The starting design was a 113-residue nanobody directed against the human KIAA0992 protein.

Target sequence: GSSGSSGFRPHFLQAPGDLTVQEGKLCRMDCKVSGLPTPDLSWQLDGKPVRPDSAHKMLVRENGVHSLIIEPVTSRDAGIYTCIATNRAGQNSFSLELVVAAKESGPSSG

Starting nanobody: QVQLVESGGGLVQPGRSLRLSCAASGYSIKYRPLAWYRQAPGKQRELVASILSNVPPEYADSVKGRFTISRDNGKNTVYLQMNSLKPEDTAVYYCNVNSPKYWGQGTQVTVSS

In silico complex, binder last:
């Protein structure tokens, strides 16, 4: 006989809204997702995968919380981020827009 | 304020087609994940179709090959083309933009002789 276990597609319980972050600062995008089996998450910027590197870190925390941390934020980080959660029962996603504000550094002589 | 307004529902005979529309205002659907859900009386709400960024649309097995989800970013509108309708498709259909954020009020689709 089968185990009778059932899963369910990912559901985002919490997701960030659109953000404005000053260039050079830290941007943190936290979400909370449920799903059985535990979903795998990936992040895209304007349809391209965001790959981990020294400025882009992806953290898996307790209780279904996931984070994308960007430090330092540059103008190339601006755009539409999509977080995609996938398990064998299906997938789900959310998106947010990151606007990167220029540093305010006018000339001191001005 | 963000509004999602569904339209296009109604009473149709089996085998016919309907196109549902979901017009968004106050919020751009461009690049946002989109979905249609449905809920029949006494049943749980279920996913019907979704567009997730940069992947092909996904469909519930019960509608695959008959329903098509699409978007028109210029009109800020999500569509669900429903062909070869069956009595089992009778439900209130809900538009969803950027789960878990925005939901429409629902539009009734009734398929009966």
């Amino acid at each position: 006989g089968s185990s009778g276990s059932s899963g369910f597609r990912p559901h985002f319980l919490q997701a960030p809204g659109d953000l404005t972050v000053q260039e050079g600062k830290l941007c943190r995008m936290d979400c909370k997702v449920s799903g059985l089996p535990t979903p795998d998450l990936s992040w895209q910027l304007d349809g391209k995968p965001v790959r981990p590197d020294s400025a882009h870190k992806m953290l898996v925390r307790e209780n279904g919380v996931h984070s994308l941390i960007i430090e330092p934020v540059t103008s190339r980080d601006a755009g539409i981020y999509t977080c995609i959660a996938t398990n064998r029962a299906g997938q789900n996603s959310f998106s947010l827009e990151l606007v990167v504000a220029a540093k305010e550094s006018g000339p001191s002589s001005g | 304020q963000v509004q999602l307004v569904e339209s296009g529902g109604g009473l149709v005979q089996p085998g016919r087609s309907l196109r549902l529309s979901c017009a968004a205002s106050g919020y751009s659907i461009k690049y946002r994940p989109l979905a249609w859900y449905r809920q029949a009386p006494g049943k749980q709400r279920e996913l019907v179709a979704s567009i997730l960024s940069n992947v092909p649309p996904e469909y519930a097995d019960s509608v695959k090959g008959r329903f098509t989800i699409s978007r028109d970013n210029g009109k800020n509108t999500v569509y669900l083309q429903m062909n070869s309708l069956k009595p089992e498709d009778t439900a209130v259909y809900y538009c969803n933009v950027n789960s878990p954020k925005y939901w429409g009020q629902g539009t009734q689709v009734t398929v009966s002789s």

All structures and binding effects described here were calculated, and only experiments could confirm them. Residues are numbered sequentially along each chain, not by an antibody scheme.

The nanobody lay across the target's strands and neighbouring loops. In CDR1, Tyr31 rested on target Ile80, Arg32 hydrogen-bonded to target Ser95, and Pro33 covered target Ser93 to Ser95. In CDR2, Leu52 lay along target Gln91 to Ser93, Ser53 met target Thr82, Asn54 bonded to the backbone of target Gly47, and Glu58 touched target Gln91. Asn98 of CDR3 hydrogen-bonded to the backbone and side chain of target Ser95, while framework Tyr37 and Leu47 engaged target Arg9.

## Variant 1: R32K+K101T

With R32K+K101T, the nanobody was predicted to bind far less readily. Binder Arg32 had bonded to target Ser95, whereas binder Lys101 had only grazed target Pro16 and Gly17. The variant could not be placed reliably. Lysine retains arginine's charge but lacks its flat, hydrogen-bonding guanidinium group, which may have mattered, although neither edit was isolated.

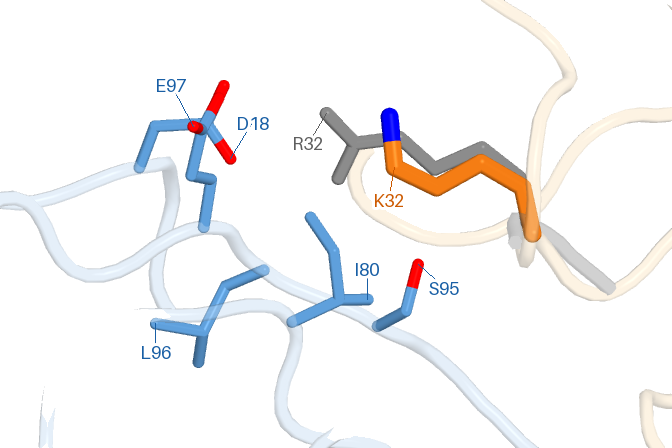
R32K laid onto the incumbent's pose, with the old side chain gray, the new one orange, and target residues including Ile80 and Ser95 blue. Throughout, dashed lines are the polar contacts of just the one model drawn; the discussion ignores those that don't recur across predictions.

## Variant 2: R32S+S53Q+S99Y

The R32S+S53Q+S99Y form was expected to grip the target much less tightly. No dependable pose emerged. Serine was probably too short to replace binder Arg32 at target Ser95, while glutamine and tyrosine added bulk where small serines had bordered target Thr82, Ser93 and Phe94.

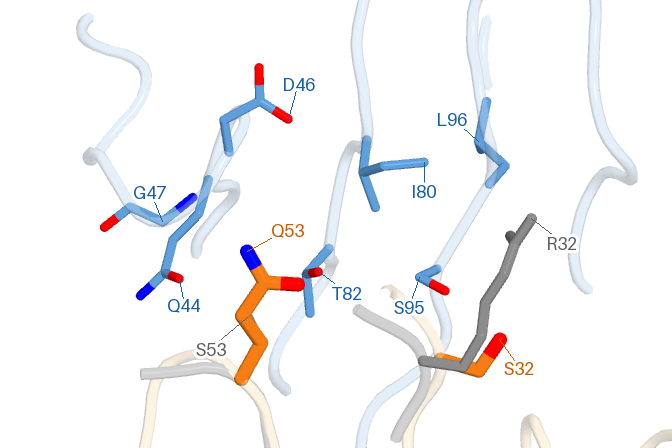
S53Q and R32S overlaid on the incumbent's pose near target Thr82 and Ser95.

## Variant 3: Y31Q+P33T+E58L

Against the incumbent, Y31Q+P33T+E58L ranked far lower for predicted binding. It removed the CDR1 rings lying on target Ile80 and Ser93 to Ser95, and replaced the acid beside target Gln91 with a hydrophobic group. Lost packing was a plausible cause, but the new arrangement remained uncertain.

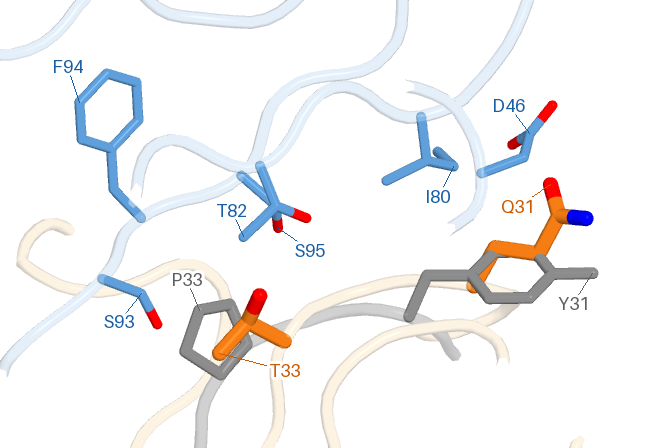
Y31Q and P33T with target Ile80, Ser93, Phe94 and Ser95.

## Variant 4: R32K+S53I+N98F

Carrying R32K+S53I+N98F, the nanobody bound far less readily in the calculations. Its placement was unresolved, but phenylalanine's side chain could not have reproduced the hydrogen bonds from binder Asn98 to target Ser95. Losing binder Arg32 or putting isoleucine beside target Thr82 may also have contributed.

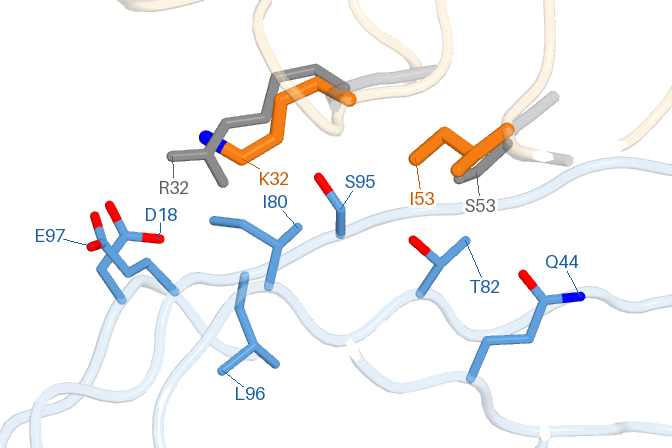
S53I and R32K superimposed on the incumbent's pose beside target Thr82 and Ser95.

## Variant 5: N54T+N98M

The N54T+N98M form had a much looser modelled grip. Both binder asparagines had bonded to the target backbone, at Gly47 and Ser95 respectively. Neither replacement carries a side-chain amide, which could explain why no convincing complex resulted.

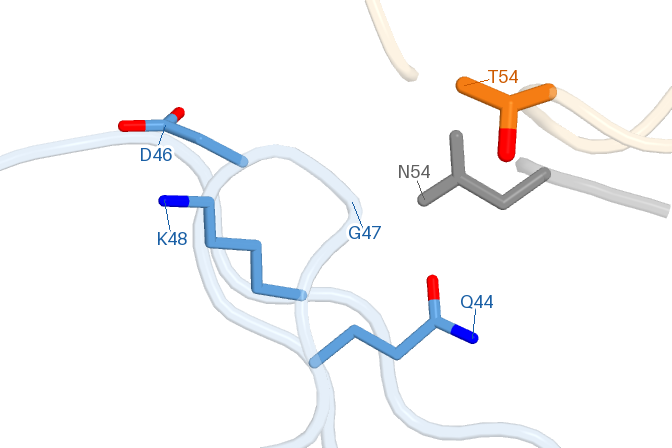
N54T laid onto the incumbent's pose near target Asp46, Gly47 and Lys48.

## Variant 6: R32I+S53L

Compared with the incumbent, R32I+S53L ranked lower for computed binding. Hydrocarbon side chains replaced polar ones facing target Ser95 and Thr82, perhaps a poor match for those hydroxyl-bearing residues. The geometry was too uncertain to confirm this.

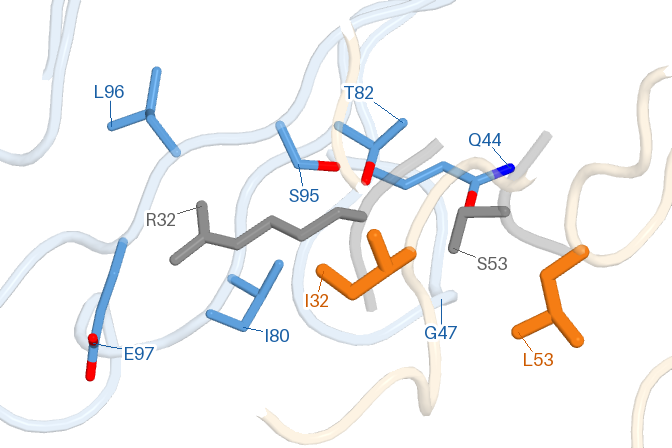
R32I and S53L with target Ile80, Thr82 and Ser95.

## Variant 7: R32V+E58N

After R32V+E58N, the nanobody was expected to bind much less readily. Valine offered no substitute for binder Arg32's bond to target Ser95, and asparagine shortened and neutralised the side chain beside target Gln91. No trustworthy pose was available to weigh these changes.

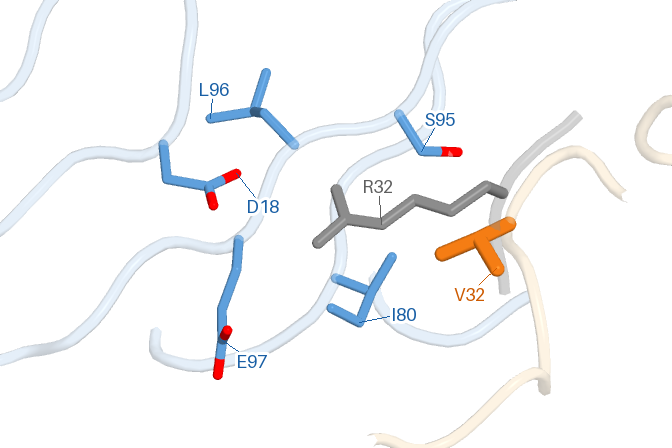
R32V with target Ile80, Ser95 and Glu97.

## Variant 8: R32H+S53T

The R32H+S53T form was predicted to hold the target less tightly. Histidine, shorter than arginine and mostly uncharged, may have served target Ser95 poorly, while threonine added only a methyl group near target Thr82. The binding geometry was again undetermined, and the starting design remained the incumbent.

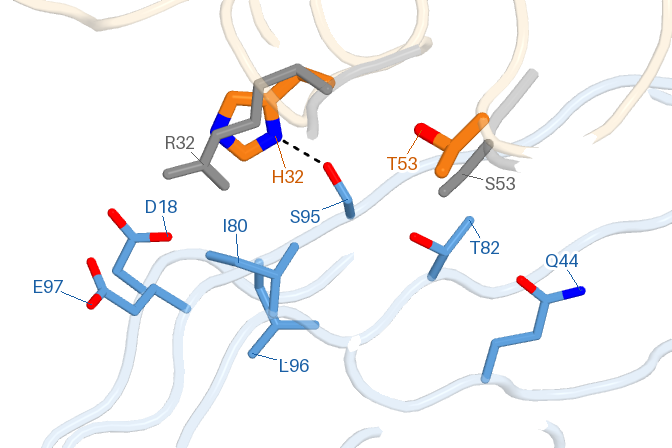
R32H and S53T with target Gln44, Thr82 and Ser95.

## Variant 9: P33K+S99V

Set against the incumbent, P33K+S99V ranked far lower for modelled binding. A long, charged lysine replaced the compact proline over target Ser93 to Ser95, and valine replaced a serine that had skimmed the same strand. A disrupted fit seemed likely, though no reliable structure showed it.

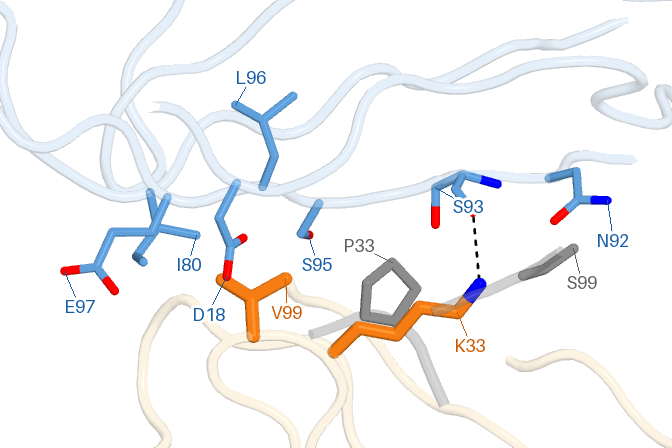
P33K and S99V with target Asn92, Ser93 and Ser95.

## Variant 10: L34A+S53T

With L34A+S53T, the nanobody was predicted to bind more readily, and it became the incumbent. Whereas binder Ser53 had leaned on target Thr82, Thr53 lay against target Gly47 and bonded through its own backbone to target Gln44. Binder position 34 made no persistent contact before or after. Branched threonine may have settled CDR2 against the target, although an indirect effect of the alanine was possible. S53T had also appeared in variant 8, so any benefit depended on context.

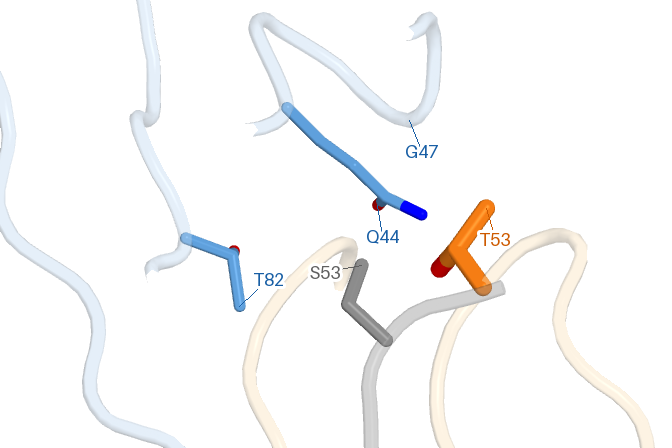
S53T with target Gln44, Gly47 and Thr82.

## Variant 11: N54M+S99R

The N54M+S99R form had a weaker computed grip than the new incumbent. Binder Met54 touched target Pro49 but gave up the backbone bond to target Gly47. Binder Arg99 gained a hydrogen bond to target Asn92, yet brought positive charge close to target Arg9. The lost bond and the repulsion plausibly outweighed the gains.

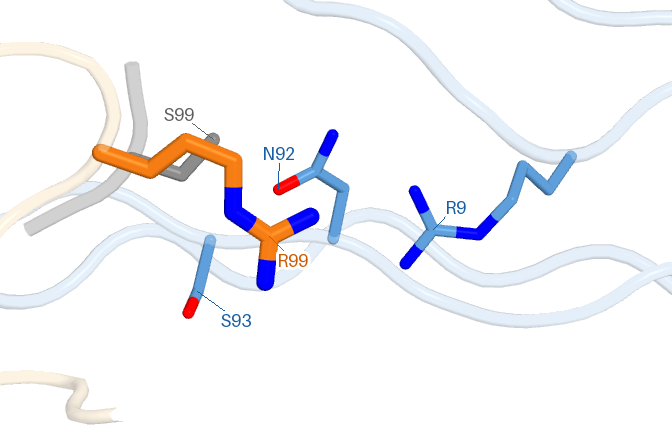
S99R with target Arg9, Asn92 and Ser93.

## Variant 12: L52F+N54S

Benchmarked against the incumbent, L52F+N54S ranked far lower for expected binding. Binder Leu52 had by now nestled against target Ile84 and Ser93. Phenylalanine may have been too bulky there, and serine too short to reach target Gly47, but the variant had no well-defined pose.

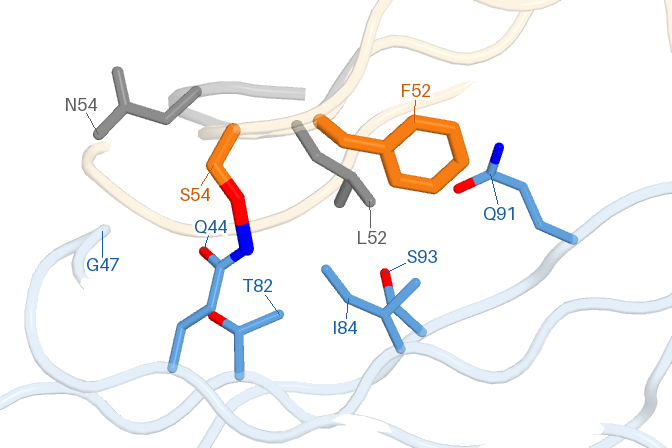
L52F and N54S with target Gly47, Ile84 and Ser93.

## Variant 13: Y31S+P33T

Given Y31S+P33T, the nanobody bound far less readily in the model. In the incumbent, binder Tyr31 had spread across target Asp46, Gly47 and Ile80, with its backbone bonded to target Thr82. Serine could hardly cover that surface, and threonine removed the ring on target Ser93 and Phe94. No credible placement was found.

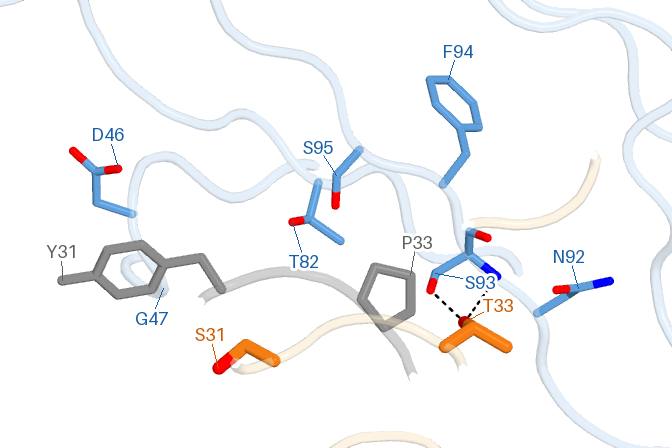
P33T and Y31S with target Asp46, Thr82, Ser93 and Phe94.

## Variant 14: S99G+P100N

The S99G+P100N form was predicted to grip more tightly, and both edits were carried forward. Binder Gly99 still brushed target Ser93 and Phe94, and binder Asn100 lightly met target His11, where proline had made no lasting contact. Binder Leu52 meanwhile lost its contact with target Ser93. These small shifts did not explain the gain; a more flexible CDR3 was one possibility.

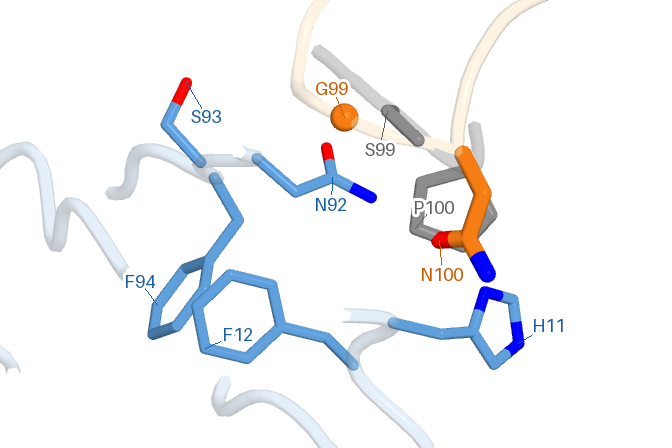
S99G and P100N with target His11, Ser93 and Phe94.

## Variant 15: A34L+L52I+N100D

Relative to the incumbent, A34L+L52I+N100D ranked higher for predicted binding and replaced it. Binder Ile52 kept leucine's contact with target Ile84 and exchanged target Thr82 for Ser93. Binder Pro33 picked up target Thr82, while binder Arg32 ceased to rest on target Ser95. The binder's restored Leu34 made no stable contact, and its Asp100 only grazed target His11 and Phe12. Better packing across the strands was a reasonable inference, but no single edit could be credited.

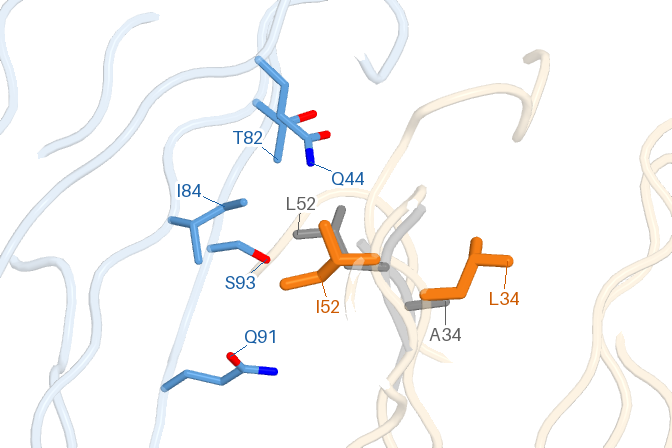
L52I and A34L with target Thr82, Ile84 and Ser93.

## Variant 16: P33R+I52M+N98S

With P33R+I52M+N98S, the nanobody was computed to bind much less readily. Long, flexible side chains replaced binder Pro33 and Ile52 against the target's strands, and serine probably could not match binder Asn98's bonding to target Ser95. The resulting contacts could not be established.

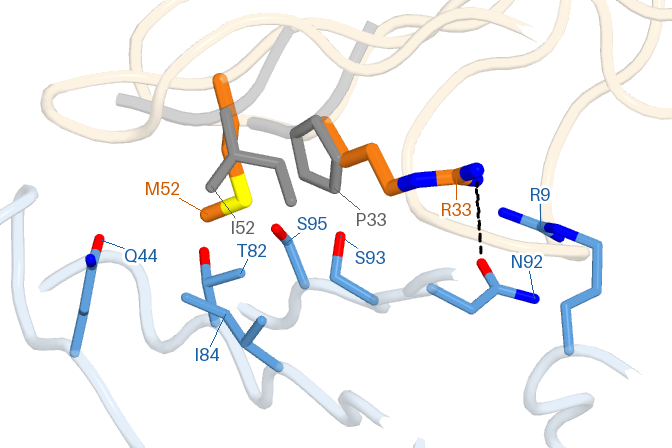
P33R and I52M with target Thr82, Ile84, Ser93 and Ser95.

## Variant 17: P33L+N98Y+D100N

The P33L+N98Y+D100N form had a far weaker predicted grip. It yielded no secure pose. Binder Asn100 had been tolerated in variant 14, so suspicion fell on the larger leucine and tyrosine, both replacing residues that had met target Ser95.

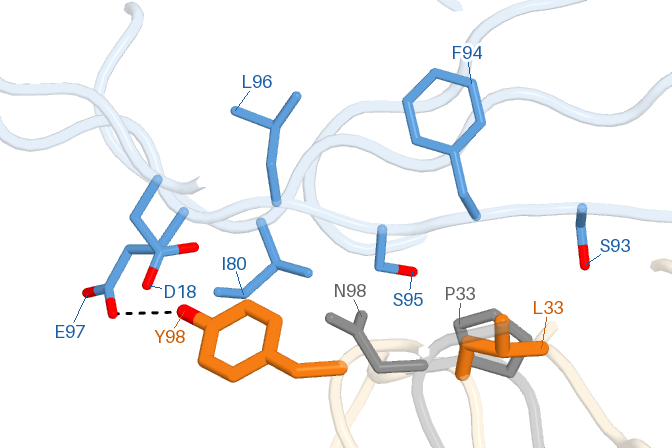
N98Y and P33L with target Ser93, Phe94 and Ser95.

## The resulting design

Variant 15 was the best overall and ranked far above the start for predicted binding, with a confidently modelled interface. Its net edits were L52I+S53T+S99G+P100D, position 34 having returned to leucine.

Final nanobody: QVQLVESGGGLVQPGRSLRLSCAASGYSIKYRPLAWYRQAPGKQRELVASIITNVPPEYADSVKGRFTISRDNGKNTVYLQMNSLKPEDTAVYYCNVNGDKYWGQGTQVTVSS

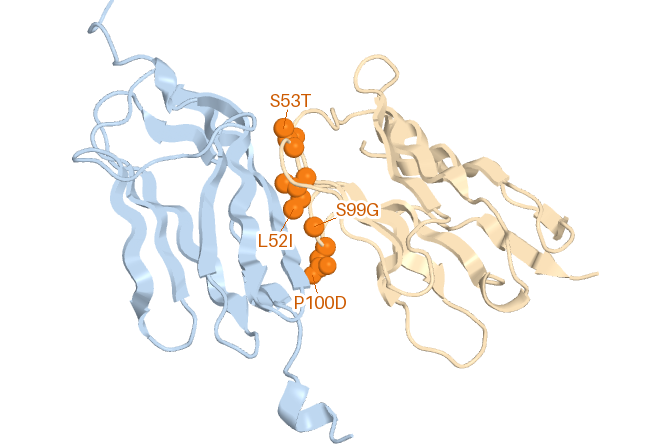
The final complex, with the target pale blue, the binder pale orange and side chains differing from the start as orange spheres.

The predictions favoured a binder that combined close packing on the target's strands with hydrogen bonds to its backbone. In CDR1, this meant aromatic Tyr31 over target Asp46 and Ile80, long Arg32, which finally also lay on target Ile80, and compact Pro33 against target Thr82 and Ser93 to Ser95. The amides of binder Asn54 and Asn98 reached the backbone of target Gly47 and Ser95, respectively. Every variant altering one of these binder residues fared worse, though always with other edits present.

The better-ranked designs varied the neighbouring positions, ending with branched, hydrophobic Ile52 on target Ile84, small Thr53 beside target Gln44 and Gly47, and Gly99 followed by a small polar residue in CDR3. The predictions argued against larger side chains at binder position 33, against losing either asparagine's amide and, more tentatively, against an aromatic ring at binder position 52 or positive charge near target Arg9.